A tyrosine at the end of a strand marks this site on the target, a DUF4406 domain-containing protein from Comamonadaceae. The binder is a nanobody, numbered sequentially rather than by an antibody scheme. All structures and outcomes here are computed, and no binding has been measured.

Target: MSGRIYIAGPMTGLPDLNFPAFHAEAQRLRAAGWHVENPAEINPDPAAGWEACMRKDIARLVLCDAICLLPGWSRSRGASIEHFVAVHLGLAVIYHEPPTAQALQFSRSI

Starting nanobody: EVQLVESGGGLVQAGGSLRLSCVASGIEIDSGSMAWYRQPPGNERDWVATIAKDFEFYADSVKGRFTVSRDNAKNTLYLQMNSLEPEDTATYYCWDVRHEIWGQGTLVTVSS

This is the structural model for those sequences.
Amino acid sequence: MSGRIYIAGPMTGLPDLNFPAFHAEAQRLRAAGWHVENPAEINPDPAAGWEACMRKDIARLVLCDAICLLPGWSRSRGASIEHFVAVHLGLAVIYHEPPTAQALQFSRSI
Amino acid sequence: EVQLVESGGGLVQAGGSLRLSCVASGIEIDSGSMAWYRQPPGNERDWVATIAKDFEFYADSVKGRFTVSRDNAKNTLYLQMNSLEPEDTATYYCWDVRHEIWGQGTLVTVSS
């Protein structure tokens, strides 16, 4: 049985909005049999507003079984919000970077 | 006080098996997310496996050889490690996502 997994990570201010990293991770997870919610596919238009994108993203996230956190997630407001929601909804949380106390505290402050 | 205590590490020959345990105290483990990480000598901690509810997720390097599980009655997380390789040598840590705590680690050394 495969579940549904959401990819979270930084986009704003990165080359190509970091879409290549999201697409690469989506490809790996789909090859492993997951149904993937990829924000770069959910919100492909960079001109769409941040709140509108976040509403669509969160609506998808809350239906998932897992969240996969790309490097740099704790310095991203959007990914930090999604991490908080996922933790408190009991989703499986997968960190590409080992979680540190500093990163976790920073993510809550931004 | 909340604590996670790992045990079961040791010296094992390549091809062997070990079962690591992580006993939680001061909290009840539940269907929330828990994980195993490992830190090879001189390197950073790497993700190994995660369990939440009915889902298990594994790093590619351990898929098919390692199994994560938990026993809520014993408040214990397990990592069954089979077909061990020298590259699996590391200190293994358990991590409770909700409480944001690490265990102290247990050393696994795999010799050829």

Each variant is built on and compared with the parent, the best design so far. Substitutions always refer to the binder.

In p.Glu28Thr + p.Phe55Leu + p.Glu100Met, the original Glu28 has no steady partner, Phe55 touches target Gly3, Trp34 and Asp65, and Glu100 meets target Leu104 and forms a salt bridge with Arg108. The combination probably impairs predicted binding severely. No reliable pose emerges, and the lost charge pair is one possible cause.

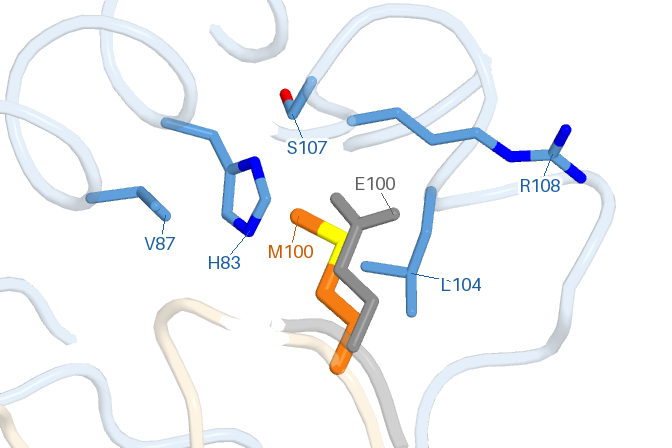
Position of p.Glu100Met near target Leu104 and Arg108, with the old side chain gray, the new one orange and target residues blue. The close-ups each come from a single predicted structure, whose polar contacts are dashed; only those that persist from model to model count as bonds in the text.

In p.Ala52Asn + p.Phe57Ile + p.Arg98Met, Ala52 starts against target Ala92, Phe57 against target Trp34 and Ile94, and Arg98 grazing target Val87 and Gly90. If these are introduced, binding is predicted to improve, and this variant becomes the parent. Asn52 adds a hydrogen bond to the target's Gly90 backbone, Ile57 keeps both partners, and Met98 settles against target Val87 and His88. Either gain could contribute.

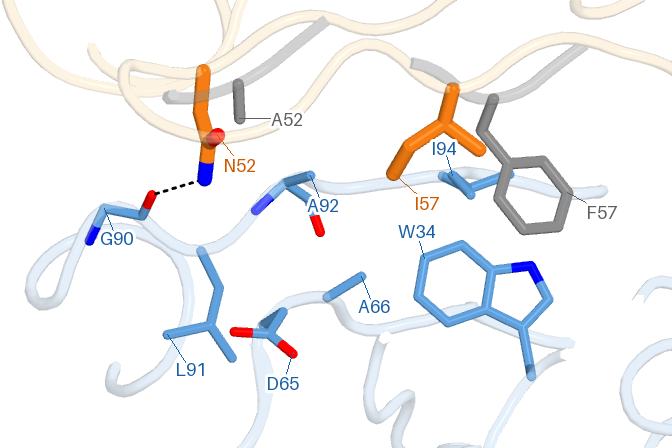
Substitutions p.Phe57Ile + p.Ala52Asn near target Trp34, Gly90, Ala92 and Ile94.

Before p.Phe55Arg + p.Met98Gln + p.Glu100Ser, Phe55 touches target Met1, Gly3 and Asp65, Met98 target Val87 and His88, and Glu100 target Leu104 and Arg108. I'd call this a heavy loser for predicted binding. The nanobody cannot be placed confidently, perhaps because two hydrophobic side chains and the salt bridge go at once.

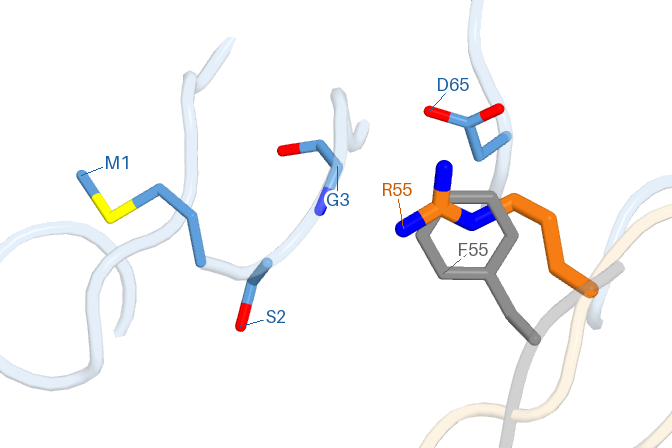
Substitution p.Phe55Arg near target Met1, Gly3 and Asp65.

In CDR1, p.Gly32Ala + p.Ser33Asn replaces a glycine without steady contacts and a serine that touches target Ala92 and hydrogen-bonds to the Val93 backbone. The model expects binding to fall. Ala32 stays unengaged, Asn33 bonds to the target's Gly90 and Leu91 backbone instead, and binder Trp102 loses its bond to target Pro99. The longer side chain may unsettle the fit.

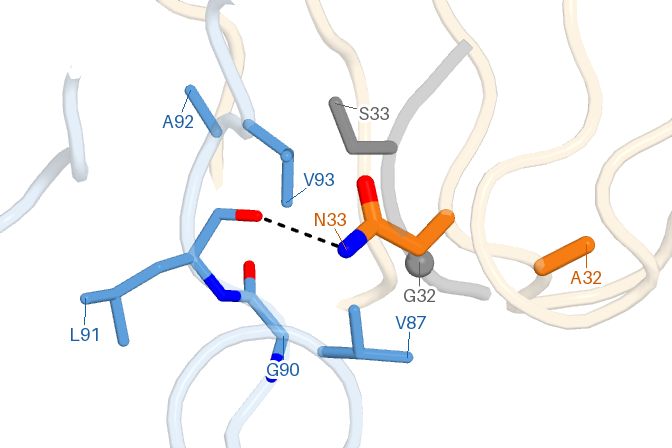
Substitutions p.Ser33Asn + p.Gly32Ala near target Gly90, Leu91 and Val93.

In CDR2, p.Phe55Met + p.Tyr58Glu removes one ring lying against target Met1, Gly3 and Asp65 and another with no steady partner. According to the structural model, this increases binding, and both substitutions carry forward. Met55 touches target Trp34 and Asp65, binder Ser33 gains packing against target Val93, and Glu58 remains uninvolved. Flexible methionine may suit the tryptophan, though an indirect effect of Glu58 is possible.

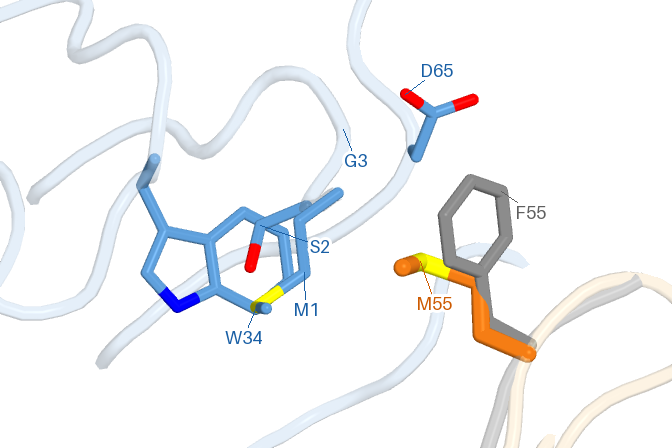
Substitution p.Phe55Met near target Gly3, Trp34 and Asp65.

With p.Asn52Val + p.Met55Arg + p.Glu100Leu, the contacts at stake are Asn52's with target Gly90, Leu91 and Ala92, Met55's with target Trp34 and Asp65, and Glu100's with target Leu104 and Arg108. The set probably impairs modelled binding greatly. No dependable pose results, plausibly because valine lacks a hydrogen-bonding side chain and leucine lacks a charge.

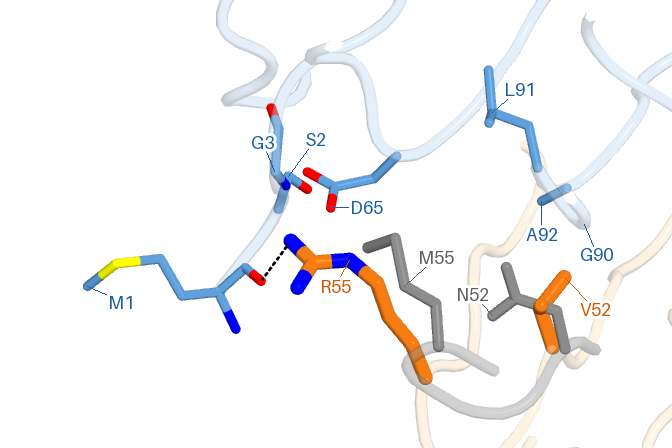
Substitutions p.Met55Arg + p.Asn52Val near target Asp65, Gly90 and Ala92.

In p.Thr50Ser + p.Asn52Asp + p.Ile57Leu, the outgoing Thr50 and Asn52 bond to the target backbone at Val93 and Gly90 respectively, while Ile57 covers target Trp34 and Ile94. If these go in, binding is expected to weaken sharply. The pose is uncertain, so contacts offer no explanation, although aspartate cannot donate a hydrogen bond as asparagine can.

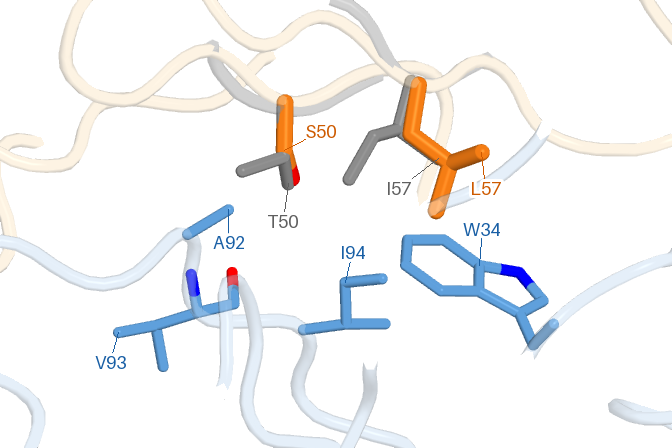
Substitutions p.Ile57Leu + p.Thr50Ser, overlaid on the parent's pose, near target Trp34, Val93 and Ile94.

Variant p.Ser33Asp + p.Glu100Asp changes the serine bonded to target Val93 and the glutamate paired with target Arg108. I'd call it a loser for predicted binding, by a wide margin. Asp33 only brushes the strand, Asp100 keeps target Leu104 but loses the salt bridge, and binder Thr50 loses its backbone bond. The strand may disfavor a nearby charge, and Asp100 may be too short.

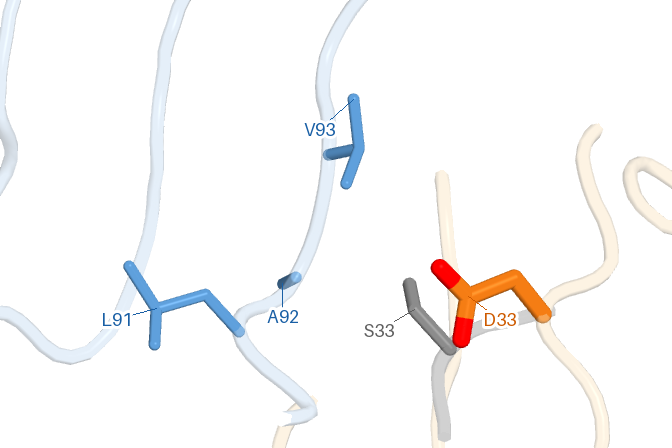
Substitution p.Ser33Asp near target Leu91, Ala92 and Val93.

On its own, p.Ser33Asn replaces the serine resting against target Ala92 and bonded to Val93. Here the model expects binding to fall. Asn33 gives up those contacts for a bond to the target's Leu91 backbone, suggesting that the smaller serine fits this strand better.

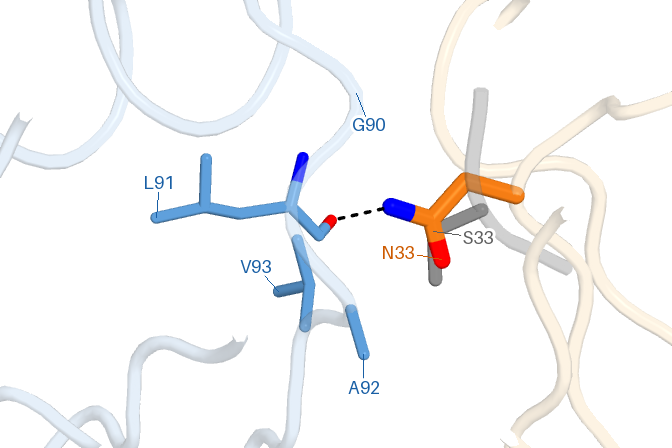
Substitution p.Ser33Asn near target Leu91, Ala92 and Val93.

Variant p.Ser33Asn + p.Asn52Ala + p.Val97Ala alters the residues bonded to target Val93 and Gly90, plus a valine touching target Val87 and Val93. According to the model, it greatly decreases binding. Asn33 does bond to target Val93 here, but Ala52 has no bond to Gly90, Ala97 merely skims target Leu104, and binder Tyr37 and Arg45 lose contacts. The damage appears to be spread across the interface.

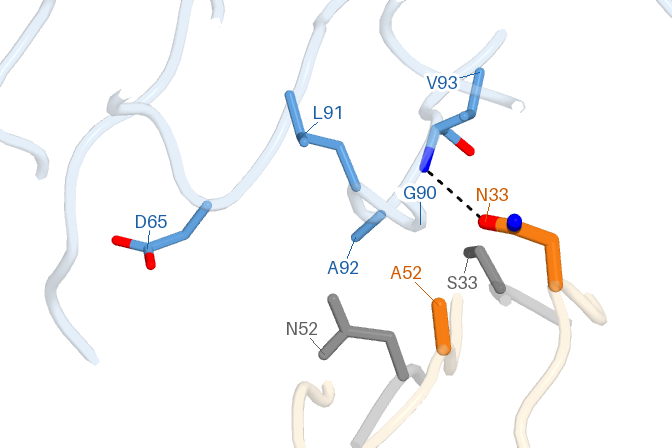
Substitutions p.Ser33Asn + p.Asn52Ala near target Gly90, Ala92 and Val93.

Before p.Asn52Leu + p.Trp95Tyr + p.Met98Ser, Asn52 bonds to target Gly90, Trp95 spans target Tyr95, Pro99 and Leu104, and Met98 meets target Val87 and His88. The trio probably impairs predicted binding. The pose shifts: Leu52 lies against target Trp34 and Ala92, the new tyrosine keeps only target Pro99, and Ser98 has no steady partner. Reduced CDR3 packing may be partly responsible.

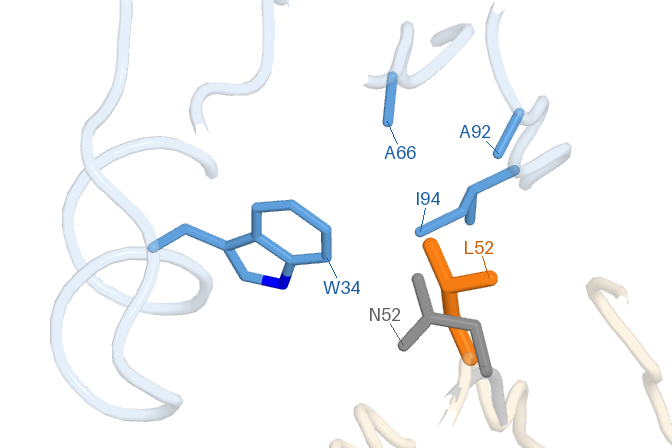
Substitution p.Asn52Leu, with the parent overlaid on the new pose, near target Trp34 and Ala92.

Alone, p.Asn52Ala replaces the amide that bonds to target Gly90 and touches Leu91 and Ala92. If it is introduced, binding is predicted to weaken greatly. Ala52 retains only target Ala92, and binder Tyr37 and Thr50 lose their backbone bonds to target Tyr95 and Val93. Asn52 therefore seems to steady the binder along the whole strand.

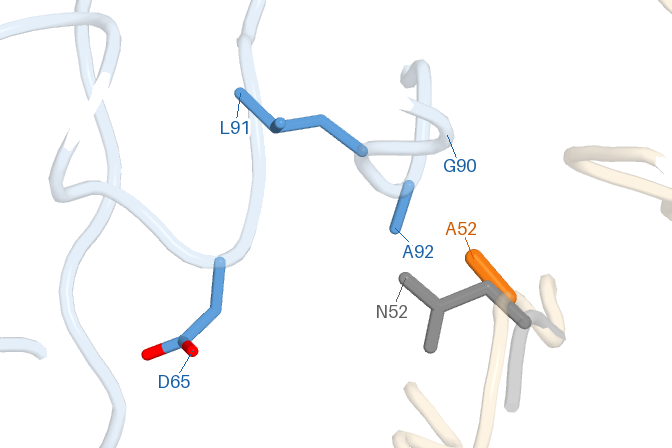
Substitution p.Asn52Ala near target Gly90, Leu91 and Ala92.

In p.Ile57Val + p.Val97Gln + p.Glu100Ile, Ile57 starts on target Trp34 and Ile94, Val97 on target Val87 and Val93, and Glu100 on target Leu104 and Arg108. I'd call this a loser for modelled binding. Gln97 adds a hydrogen bond to target Tyr95, but Val57 misses target Ile94, and Ile100 touches both partners without a salt bridge. The new bond apparently cannot offset the losses.

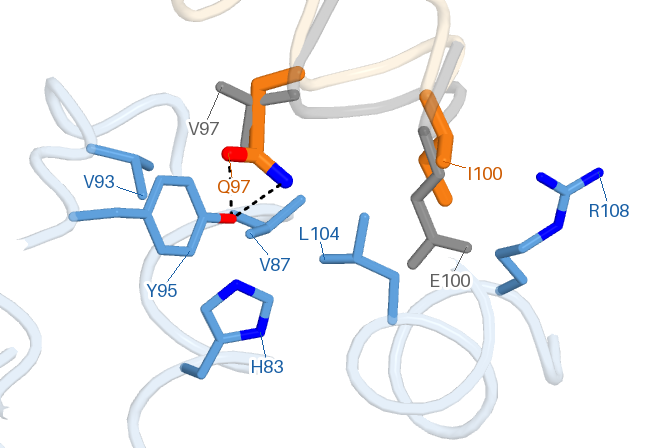
Substitutions p.Val97Gln + p.Glu100Ile near target Val87, Tyr95, Leu104 and Arg108.

Variant p.Ser33Thr + p.Asn52Leu + p.Val97Leu exchanges the hydrogen-bond partners of target Val93 and Gly90, and the valine beside target Val87 and Val93. The model expects binding to fall steeply. It finds no convincing pose, possibly because of added bulk and the missing amide.

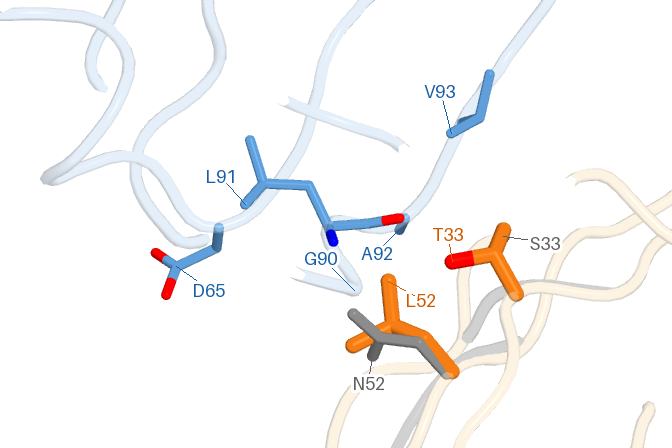
Substitutions p.Asn52Leu + p.Ser33Thr, overlaid on the parent's pose, near target Gly90, Ala92 and Val93.

By itself, p.Val97Ala trims the side chain lying against target Val87 and Val93. According to the structural model, it increases binding, and the variant becomes the parent. Ala97 keeps both partners, so the contacts do not explain the gain, though a smaller group may sit more easily. The earlier loss involving this substitution likely came from its companions.

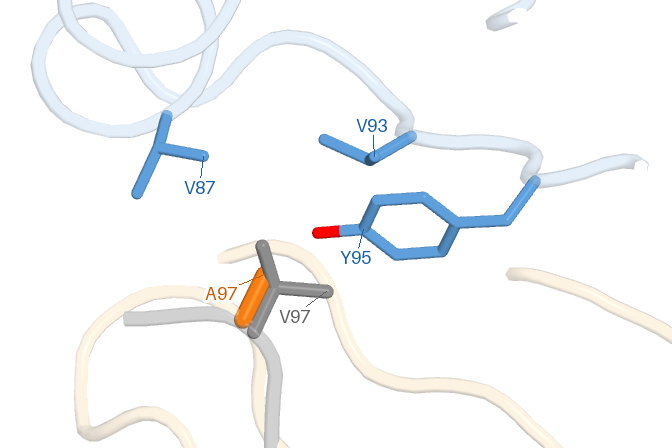
Substitution p.Val97Ala near target Val87, Val93 and Tyr95.

In p.Ser33Thr + p.Thr50Ile + p.Asn52Asp, all the outgoing residues touch target Ala92 and bond to the target backbone, at Val93 or Gly90. The combination probably impairs predicted binding severely. No trustworthy pose remains, consistent with disruption of these neighboring hydrogen bonds.

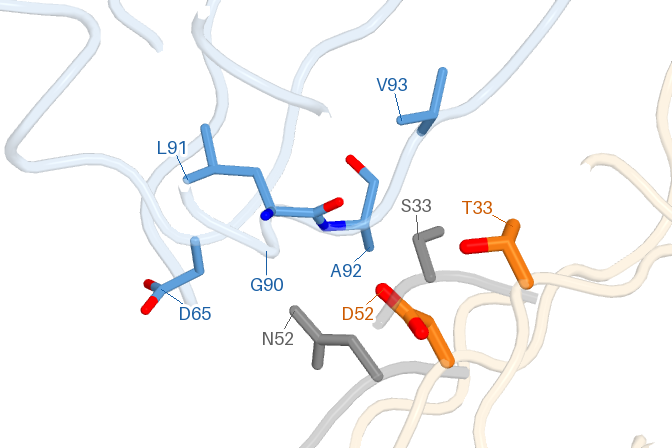
Substitutions p.Asn52Asp + p.Ser33Thr near target Gly90, Ala92 and Val93.

The best design carries p.Ala52Asn + p.Phe55Met + p.Phe57Ile + p.Tyr58Glu + p.Val97Ala + p.Arg98Met. It is predicted to bind far better than the starting nanobody, with a confidently modelled interface.

Final nanobody: EVQLVESGGGLVQAGGSLRLSCVASGIEIDSGSMAWYRQPPGNERDWVATINKDMEIEADSVKGRFTVSRDNAKNTLYLQMNSLEPEDTATYYCWDAMHEIWGQGTLVTVSS

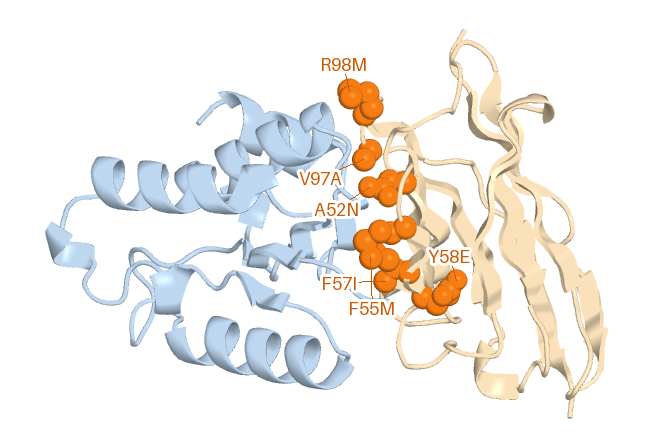
The final complex, with the target pale blue, the binder pale orange and side chains that differ from the start as orange spheres.

The predictions favor a binder that hydrogen-bonds to the target's backbone: Asn52 to Gly90, Ser33 and Thr50 to Val93, and Tyr37 to Tyr95. Single substitutions support serine over asparagine at binder position 33, asparagine over alanine at 52, and alanine over valine at 97.

Around that core, the favored design places hydrophobic side chains: Met55 and Ile57 on target Trp34, Trp47 on target Ile94, Trp95 on target Tyr95, Pro99 and Leu104, and Met98 on target Val87 and His88. Binder Glu100 supplies an acid long enough to reach target Arg108. These preferences are less certain, since they rest on modelled contacts and combined substitutions. With the same caution, the predictions favor avoiding aspartate at binder positions 33 and 52, arginine at 55, extra bulk at 97, and replacement of Glu100.